One glutamate, set in a strand beside a hydrophobic patch, meets three residues of a nanobody's CDR2 loop at once. It belongs to the target, NADH dehydrogenase [ubiquinone] 1 alpha subcomplex assembly factor 3 from Rhodobacterales.

Target sequence: MEINEVSFNGQPPVDSYGPGFFRVSNIIHKGALFLTLKGSIDWTGLDDLAAIIENKDDYDVVFIGMGKEISPLPKAISNRLEKAGVPFEVMNSPSACRTYNVLLSEERRVGLAVLPI

Starting nanobody: DVQLQESGGGSVQAGGSLTLSCTASGLTSNFYRLGWYRQAPGKERELIATIFPRGTTLYKDSVQGRFIITRDNTGDNTKSTVTLQMNRLKPEDTAVYYCNTFDMLYGEHTWGQGTRVTVSS

This is the structural model for those sequences.
């Protein structure tokens, strides 16, 4: 059976997004979204760093999308992630989704934690 | 426009080492992922090593622990040099290796011309 290049080991890509939502596996997820090899999790956003930290062994990097515009991650948050040994990269949410899909299609272990646009 | 200048490559016996180098110029921001892809005959091009703006590195499993990617930026951020140190080379590493930049803001790849690496048993 062929594996779709935008799907790897059952981990879904982001199909599309718009104001306030992400589509994953043809299901609309309102609000923030957290994806790992374990699937999609409704994630309340940057107030829930525990979810990102607890799942750090499921990815070699997590892409953090800060919403519509490029915005730095607050220093307190980046310090907590760094102290916990979480490998992360920060960008706006459209770029995060794109980068996640590209690396997923290249069979890399990646996570996605995105705020809605 | 981003321009890539590749160097390195060649033939080596199994167990040997090679270093590939690539200078990317014309960078307009700090949001470029740099890396190396390779393509063996009859295969699709595959990502083998990449380095992100924060310094996070990713490797294909088959090269993890043998290959080391590093990047060195100029002070004005218009150039970067990305280097791939390839150690304990195996015949299955034989391929054409392509330097790549990925503009993470716009989703655009820029590719080098390709550098042949041949590993003989």
């Amino acid at each position: 059976m062929e594996i779709n290049e935008v799907s790897f080991n059952g981990q879904p890509p982001v199909d599309s997004y718009g104001p306030g939502f992400f589509r994953v596996s043809n299901i609309i997820h309102k609000g923030a979204l957290f994806l790992t090899l374990k699937g999609s999790i409704d994630w309340t956003g940057l107030d829930d760093l525990a979810a990102i930290i607890e799942n750090k062994d499921d990815y070699d990097v997590v892409f953090i999308g800060m919403g519509k515009e490029i915005s730095p991650l607050p220093k307190a948050i980046s310090n907590r992630l760094e102290k916990a040994g979480v490998p992360f990269e920060v960008m706006n949410s459209p770029s995060a989704c794109r980068t996640y899909n590209v690396l997923l299609s290249e069979e890399r272990r990646v996570g996605l934690a995105v705020l809605p646009i | 426009d981003v321009q890539l200048q590749e160097s390195g490559g060649g033939s080596v016996q199994a167990g040997g080492s090679l270093t590939l180098s690539c200078t990317a110029s014309g960078l307009t921001s700090n949001f470029y992922r740099l890396g190396w892809y390779r393509q063996a005959p009859g295969k699709e091009r595959e990502l083998i090593a990449t380095i992100f703006p924060r310094g996070t590195t990713l490797y294909k499993d088959s090269v993890q622990g043998r290959f080391i990617i590093t990047r060195d930026n100029t002070g004005d951020n218009t150039k970067s040099t990305v280097t791939l140190q390839m150690n304990r080379l195996k015949p299955e590493d034989t391929a054409v290796y392509y330097c790549n930049t990925f503009d993470m803001l716009y989703g655009e790849h820029t590719w080098g011309q390709g550098t042949r690496v041949t590993v003989s048993s």

Every structure and binding effect here is predicted, not measured. Numbering runs sequentially along each chain, without an antibody scheme.

That glutamate is E89, contacted by binder F52, R54 and T56. The binder's CDR3 reaches target helix residues S95 and R98, and its framework meets target E106 and R108. Each mutant is made from the best design so far, the incumbent, and compared with it.

Does F52I with R54G raise predicted binding?

Result: It doesn't; it lowers it sharply. In the incumbent, F52 rests against target F63, E89 and L103, while R54 forms a salt bridge with target E82 and a hydrogen bond to the F88 backbone. Glycine can make neither side-chain bond, but the mutant has no reliable modelled placement, and the two effects cannot be separated here.

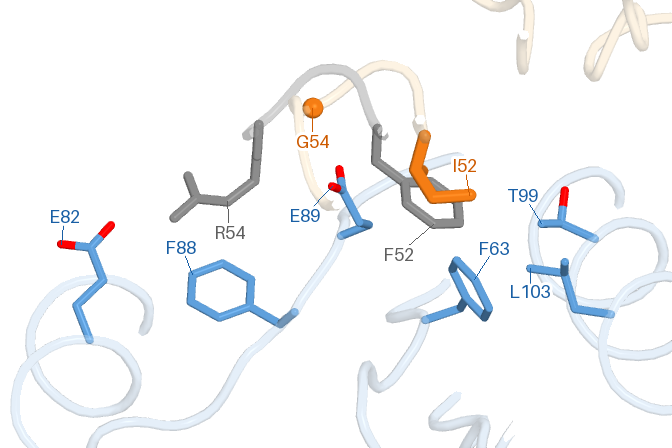
F52I and R54G near target F63, E82 and E89, with old side chains gray, new ones orange and target residues blue. Throughout, dashed lines are the polar contacts of just the one model drawn; the text counts only contacts that most of the models share.

Say we put F52Y into the binder: gain, loss or no real change in predicted binding?

Result: Loss. Tyrosine keeps phenylalanine's partners and adds target V61, but framework contacts with target E106 and R108 thin out. Its hydroxyl may suit this largely nonpolar patch poorly.

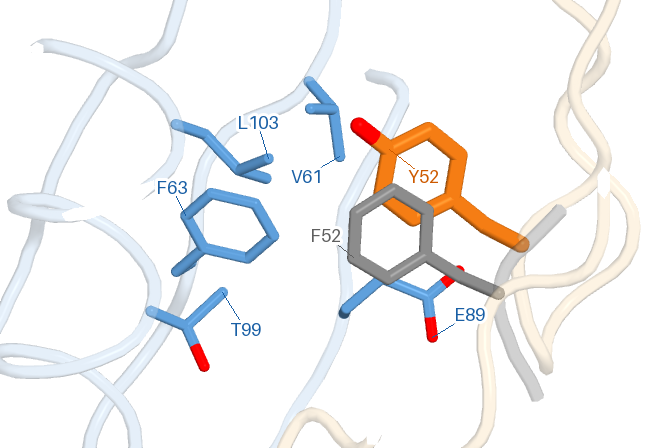
F52Y among target V61, F63, E89 and L103.

Does the M104L mutant retain less predicted affinity than the incumbent?

Result: No, it holds far more and becomes the incumbent. In CDR3, M104 makes a backbone hydrogen bond to target S95. Leucine keeps it, adds one to R98 and lies against T99. Binder R33 and F52 also gain contacts with target L103 and T99, respectively. The shorter, less flexible side chain may seat the loop better against the helix.

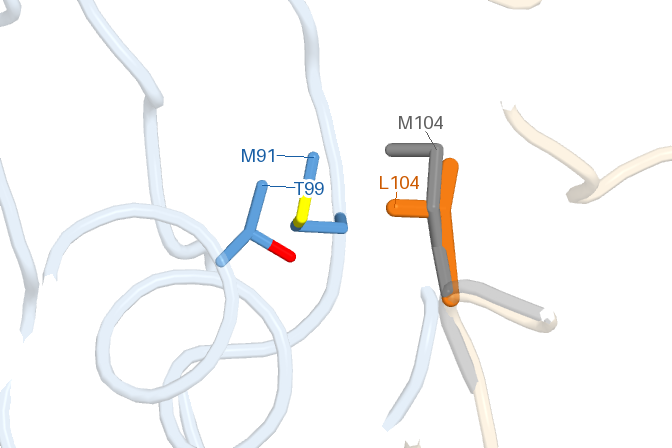
M104L beside target M91 and T99.

Is P53H a gain, a loss or neutral for modelled binding?

Result: Loss. Either residue only grazes target E89 from CDR2, but binder R33 loses target L103 and binder Y37 loses target E106. Proline's rigidity may help position the binder.

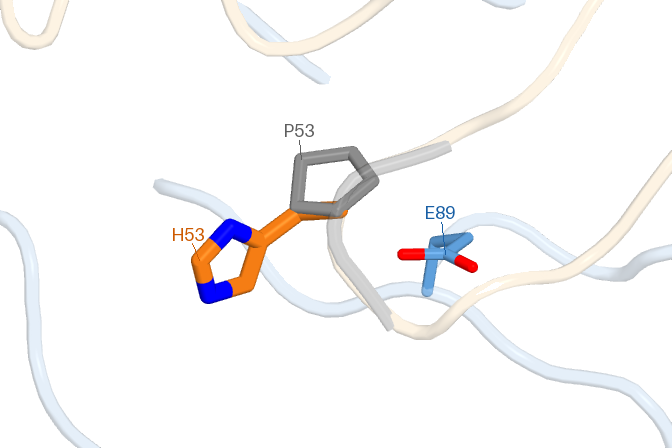
P53H beside target E89.

Does F52Y with R54Y raise expected binding?

Result: It doesn't; it lowers it greatly, and no dependable complex emerges. Tyrosine at 54 lacks the charge that pairs with target E82, which plausibly compounds the cost already seen for F52Y alone.

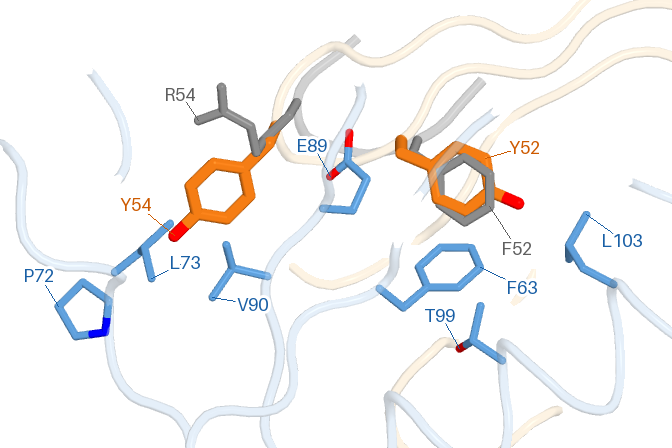
F52Y and R54Y near target F63, E89, V90 and L103.

Suppose we introduce F31M and L104M: does predicted binding rise, fall or stay level?

Result: It falls. In CDR1, F31 touches target I70, whereas methionine finds no lasting partner. Position 104 trades target S95 and T99 for M91, keeping its bond to R98. Undoing M104L probably contributes, though F31M may too.

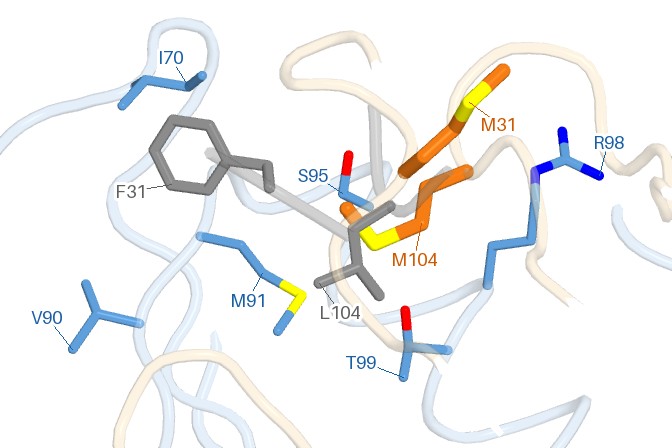
F31M and L104M with target I70, M91, S95, R98 and T99.

Does the mutant carrying F31V and F52N retain less computed affinity than the incumbent?

Result: Yes, far less. Two aromatic rings disappear, one from target I70 and one from the patch around target F63. Lost hydrophobic contact is a likely cause, but the placement is too uncertain to show new contacts.

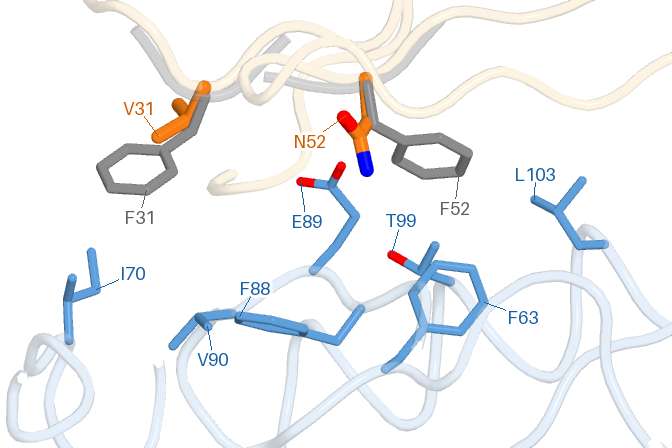
F31V and F52N, laid onto the earlier design's pose, near target I70, F63 and L103.

How should F52H be labelled for predicted binding: gain, loss or neutral?

Result: A large loss, with no trustworthy bound arrangement. Histidine keeps a ring but is smaller and more polar, suggesting that aromaticity alone does not satisfy target F63 and L103.

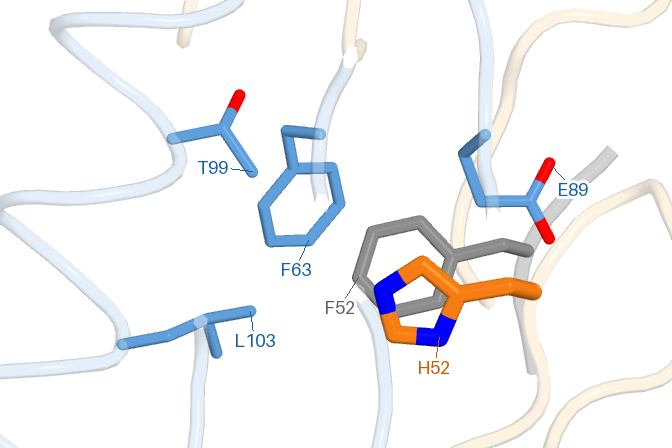
F52H among target F63, E89, T99 and L103.

Does L104N raise modelled binding?

Result: It doesn't; binding is about flat. Asparagine gives up the backbone bonds to target S95 and R98, instead touching S95 and hydrogen bonding to T99. Binder Y32 gains target M91 and S95, while binder Y37 loses target E106. These exchanges appear to balance, and leucine stays.

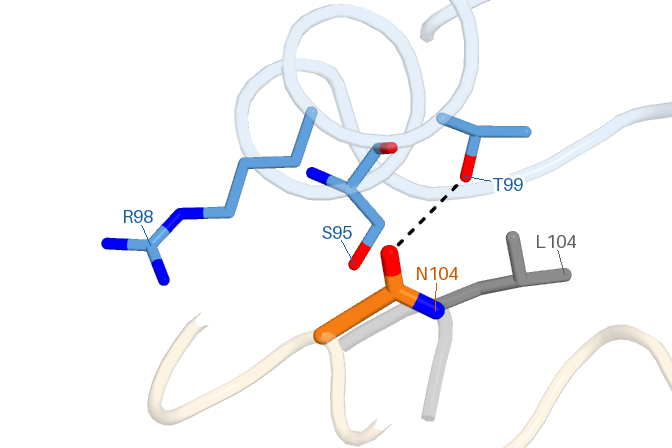
L104N near target S95, R98 and T99, with the old binder laid onto the new pose.

Say we build in R54Y and Y106E: gain, loss or no real change in expected binding?

Result: A large loss. Y54 still contacts target E89 and reaches V90, but the E82 salt bridge and its own bond to the F88 backbone are gone. Binder position 106 only brushes target R98 either way. The contacts point toward the missing arginine, although neither substitution is tested alone.

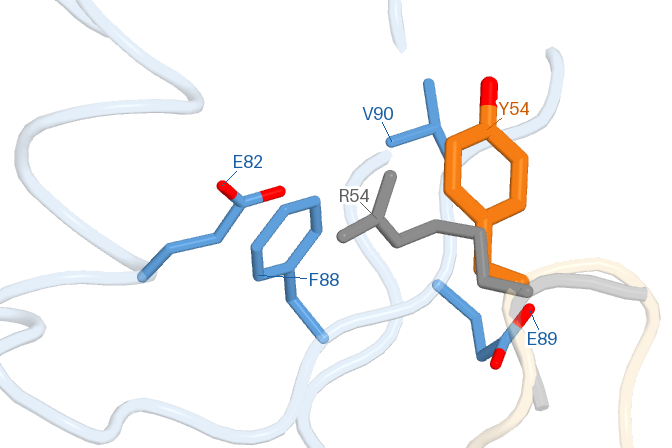
R54Y with target E82, F88, E89 and V90.

Does F52I alone leave less predicted affinity than the incumbent has?

Result: Yes, far less, and the mutant cannot be placed reliably. Isoleucine is hydrophobic, but it branches next to the backbone and may fit poorly where the ring meets target F63, T99 and L103.

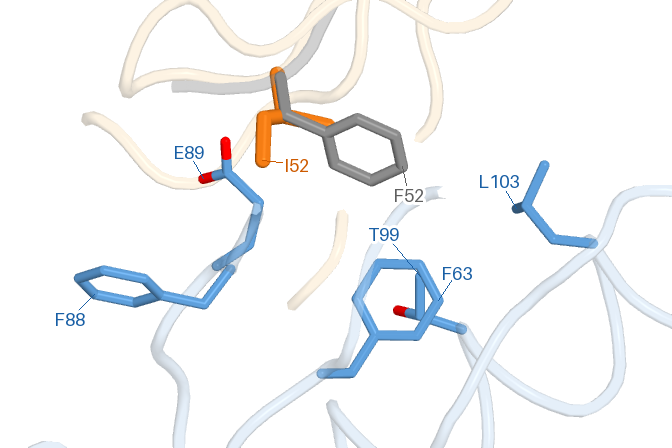
F52I, laid onto the earlier design's pose, near target F63, E89, T99 and L103.

Is L104Y with G107E a gain, a loss or neutral for computed binding?

Result: A large loss, despite a new salt bridge from binder E107 to target R98. Y104 lies against target M91 and S95 without leucine's backbone bonds or T99 contact, and binder L47, F52 and L58 each lose some packing. Tyrosine's bulk or the loss of glycine's flexibility could be distorting CDR3.

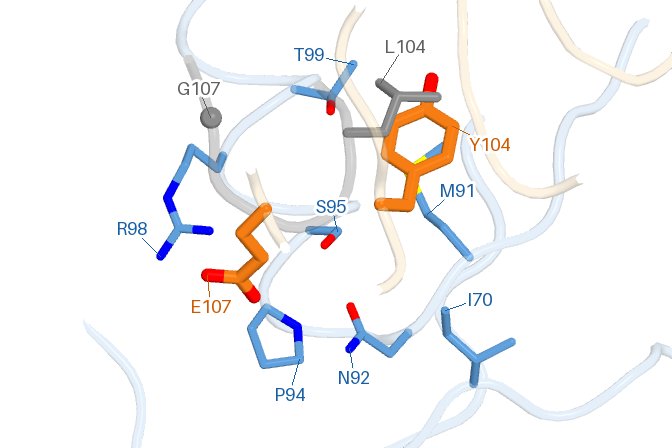
L104Y and G107E near target M91, S95, R98 and T99.

Does L104I raise predicted binding?

Result: It doesn't; binding is roughly unchanged, so leucine remains. Isoleucine preserves the backbone bonds to target S95 and R98 while leaning on M91 instead of T99. Together with asparagine, it suggests that compact size matters more here than exact chemistry.

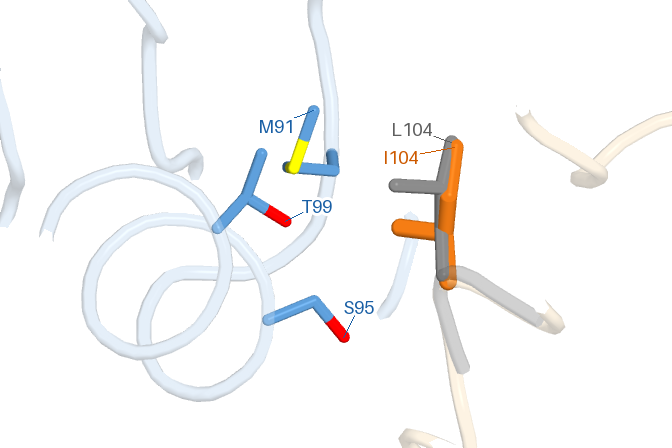
L104I beside target M91, S95 and T99.

Suppose we combine F52L and D103N: gain, loss or no real change in modelled binding?

Result: Gain, and both substitutions enter the incumbent. L52 keeps target F63 and E89 and exchanges T99 and L103 for V61. Binder R33 gains a salt bridge with target E106, and binder P53 settles against target E89 as T56 leaves it. Binder position 103 has no stable target contact before or after. Leucine may fit better, but removing aspartate's charge could also help at a site with several acidic residues, so credit cannot be assigned.

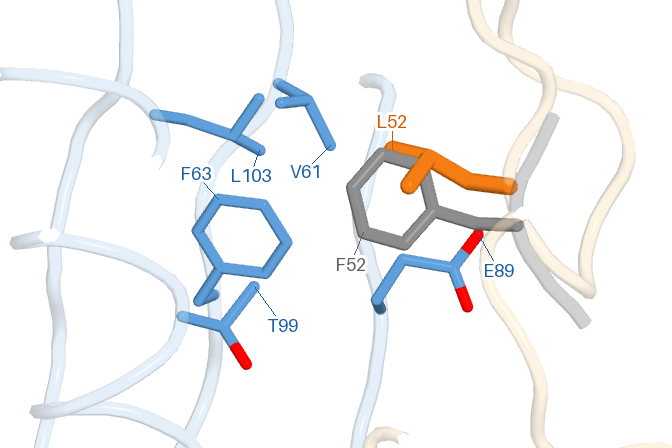
F52L among target V61, F63, E89, T99 and L103.

Does the R33A mutant retain less predicted affinity than the incumbent?

Result: No, it holds more and takes over. In CDR1, R33 touches target L103 and pairs with target E106, while alanine makes no lasting contact. Binder Y37 also releases E106, which gains a hydrogen bond from the backbone of binder L47. Removing a long side chain may let the framework settle, but the contacts do not clearly explain the gain.

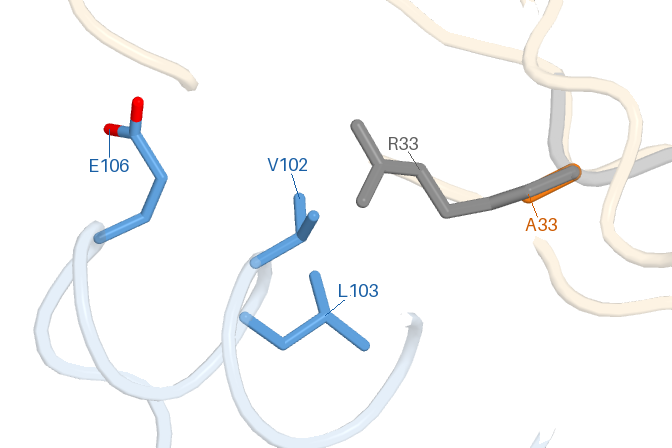
R33A near target V102, L103 and E106.

Which label fits L52I with Y106W for expected binding: gain, loss or neutral?

Result: Loss. Isoleucine meets the same target residues as leucine, V61, F63 and E89, and binder position 106 still only skims target R98. Binder L104 loses its backbone bond to R98, which may matter, but either substitution could be responsible.

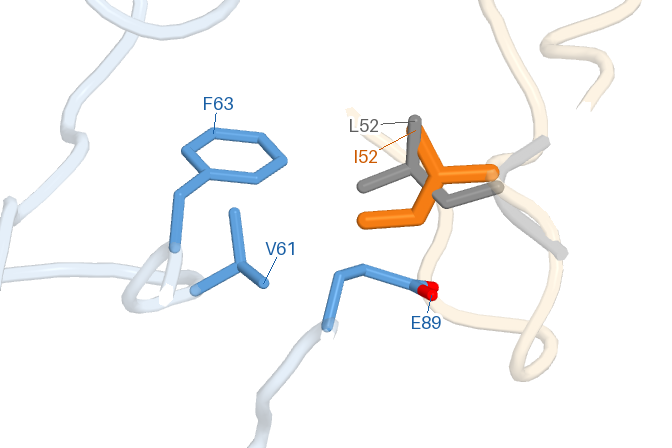
L52I beside target V61, F63 and E89.

The best design overall carries R33A, F52L, D103N and M104L. It is predicted to bind far better than the start, with a confidently modelled interface.

Final sequence: DVQLQESGGGSVQAGGSLTLSCTASGLTSNFYALGWYRQAPGKERELIATILPRGTTLYKDSVQGRFIITRDNTGDNTKSTVTLQMNRLKPEDTAVYYCNTFNLLYGEHTWGQGTRVTVSS

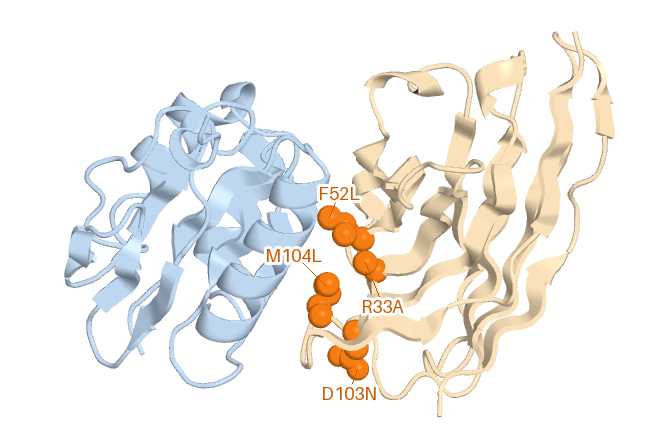
The whole final complex, with the target pale blue, the binder pale orange and side chains that differ from the start as orange spheres.

The predictions favor a binder that holds the target's strands with CDR2 and its helix with CDR3. In CDR2, they favor arginine at 54, paired with target E82 and bonded to the F88 backbone, and proline at 53. Position 52 suits a nonpolar side chain against target F63, either phenylalanine or leucine, the latter tested only alongside D103N.

In CDR3, they favor a compact residue at 104, with leucine, isoleucine and asparagine about equal. In the final model, the backbones of binder L104 and L105 bond to target S95 and R98, L105 covers target I70, and framework L47 holds target E106 and R108. At binder position 33, alanine is preferred to arginine, even at the cost of a salt bridge.

The predictions disfavor polar side chains or isoleucine at 52, histidine at 53 and methionine at 104. On the less certain evidence of paired substitutions, they also discourage replacing binder F31 or R54, or combining tyrosine at 104 with glutamate at 107.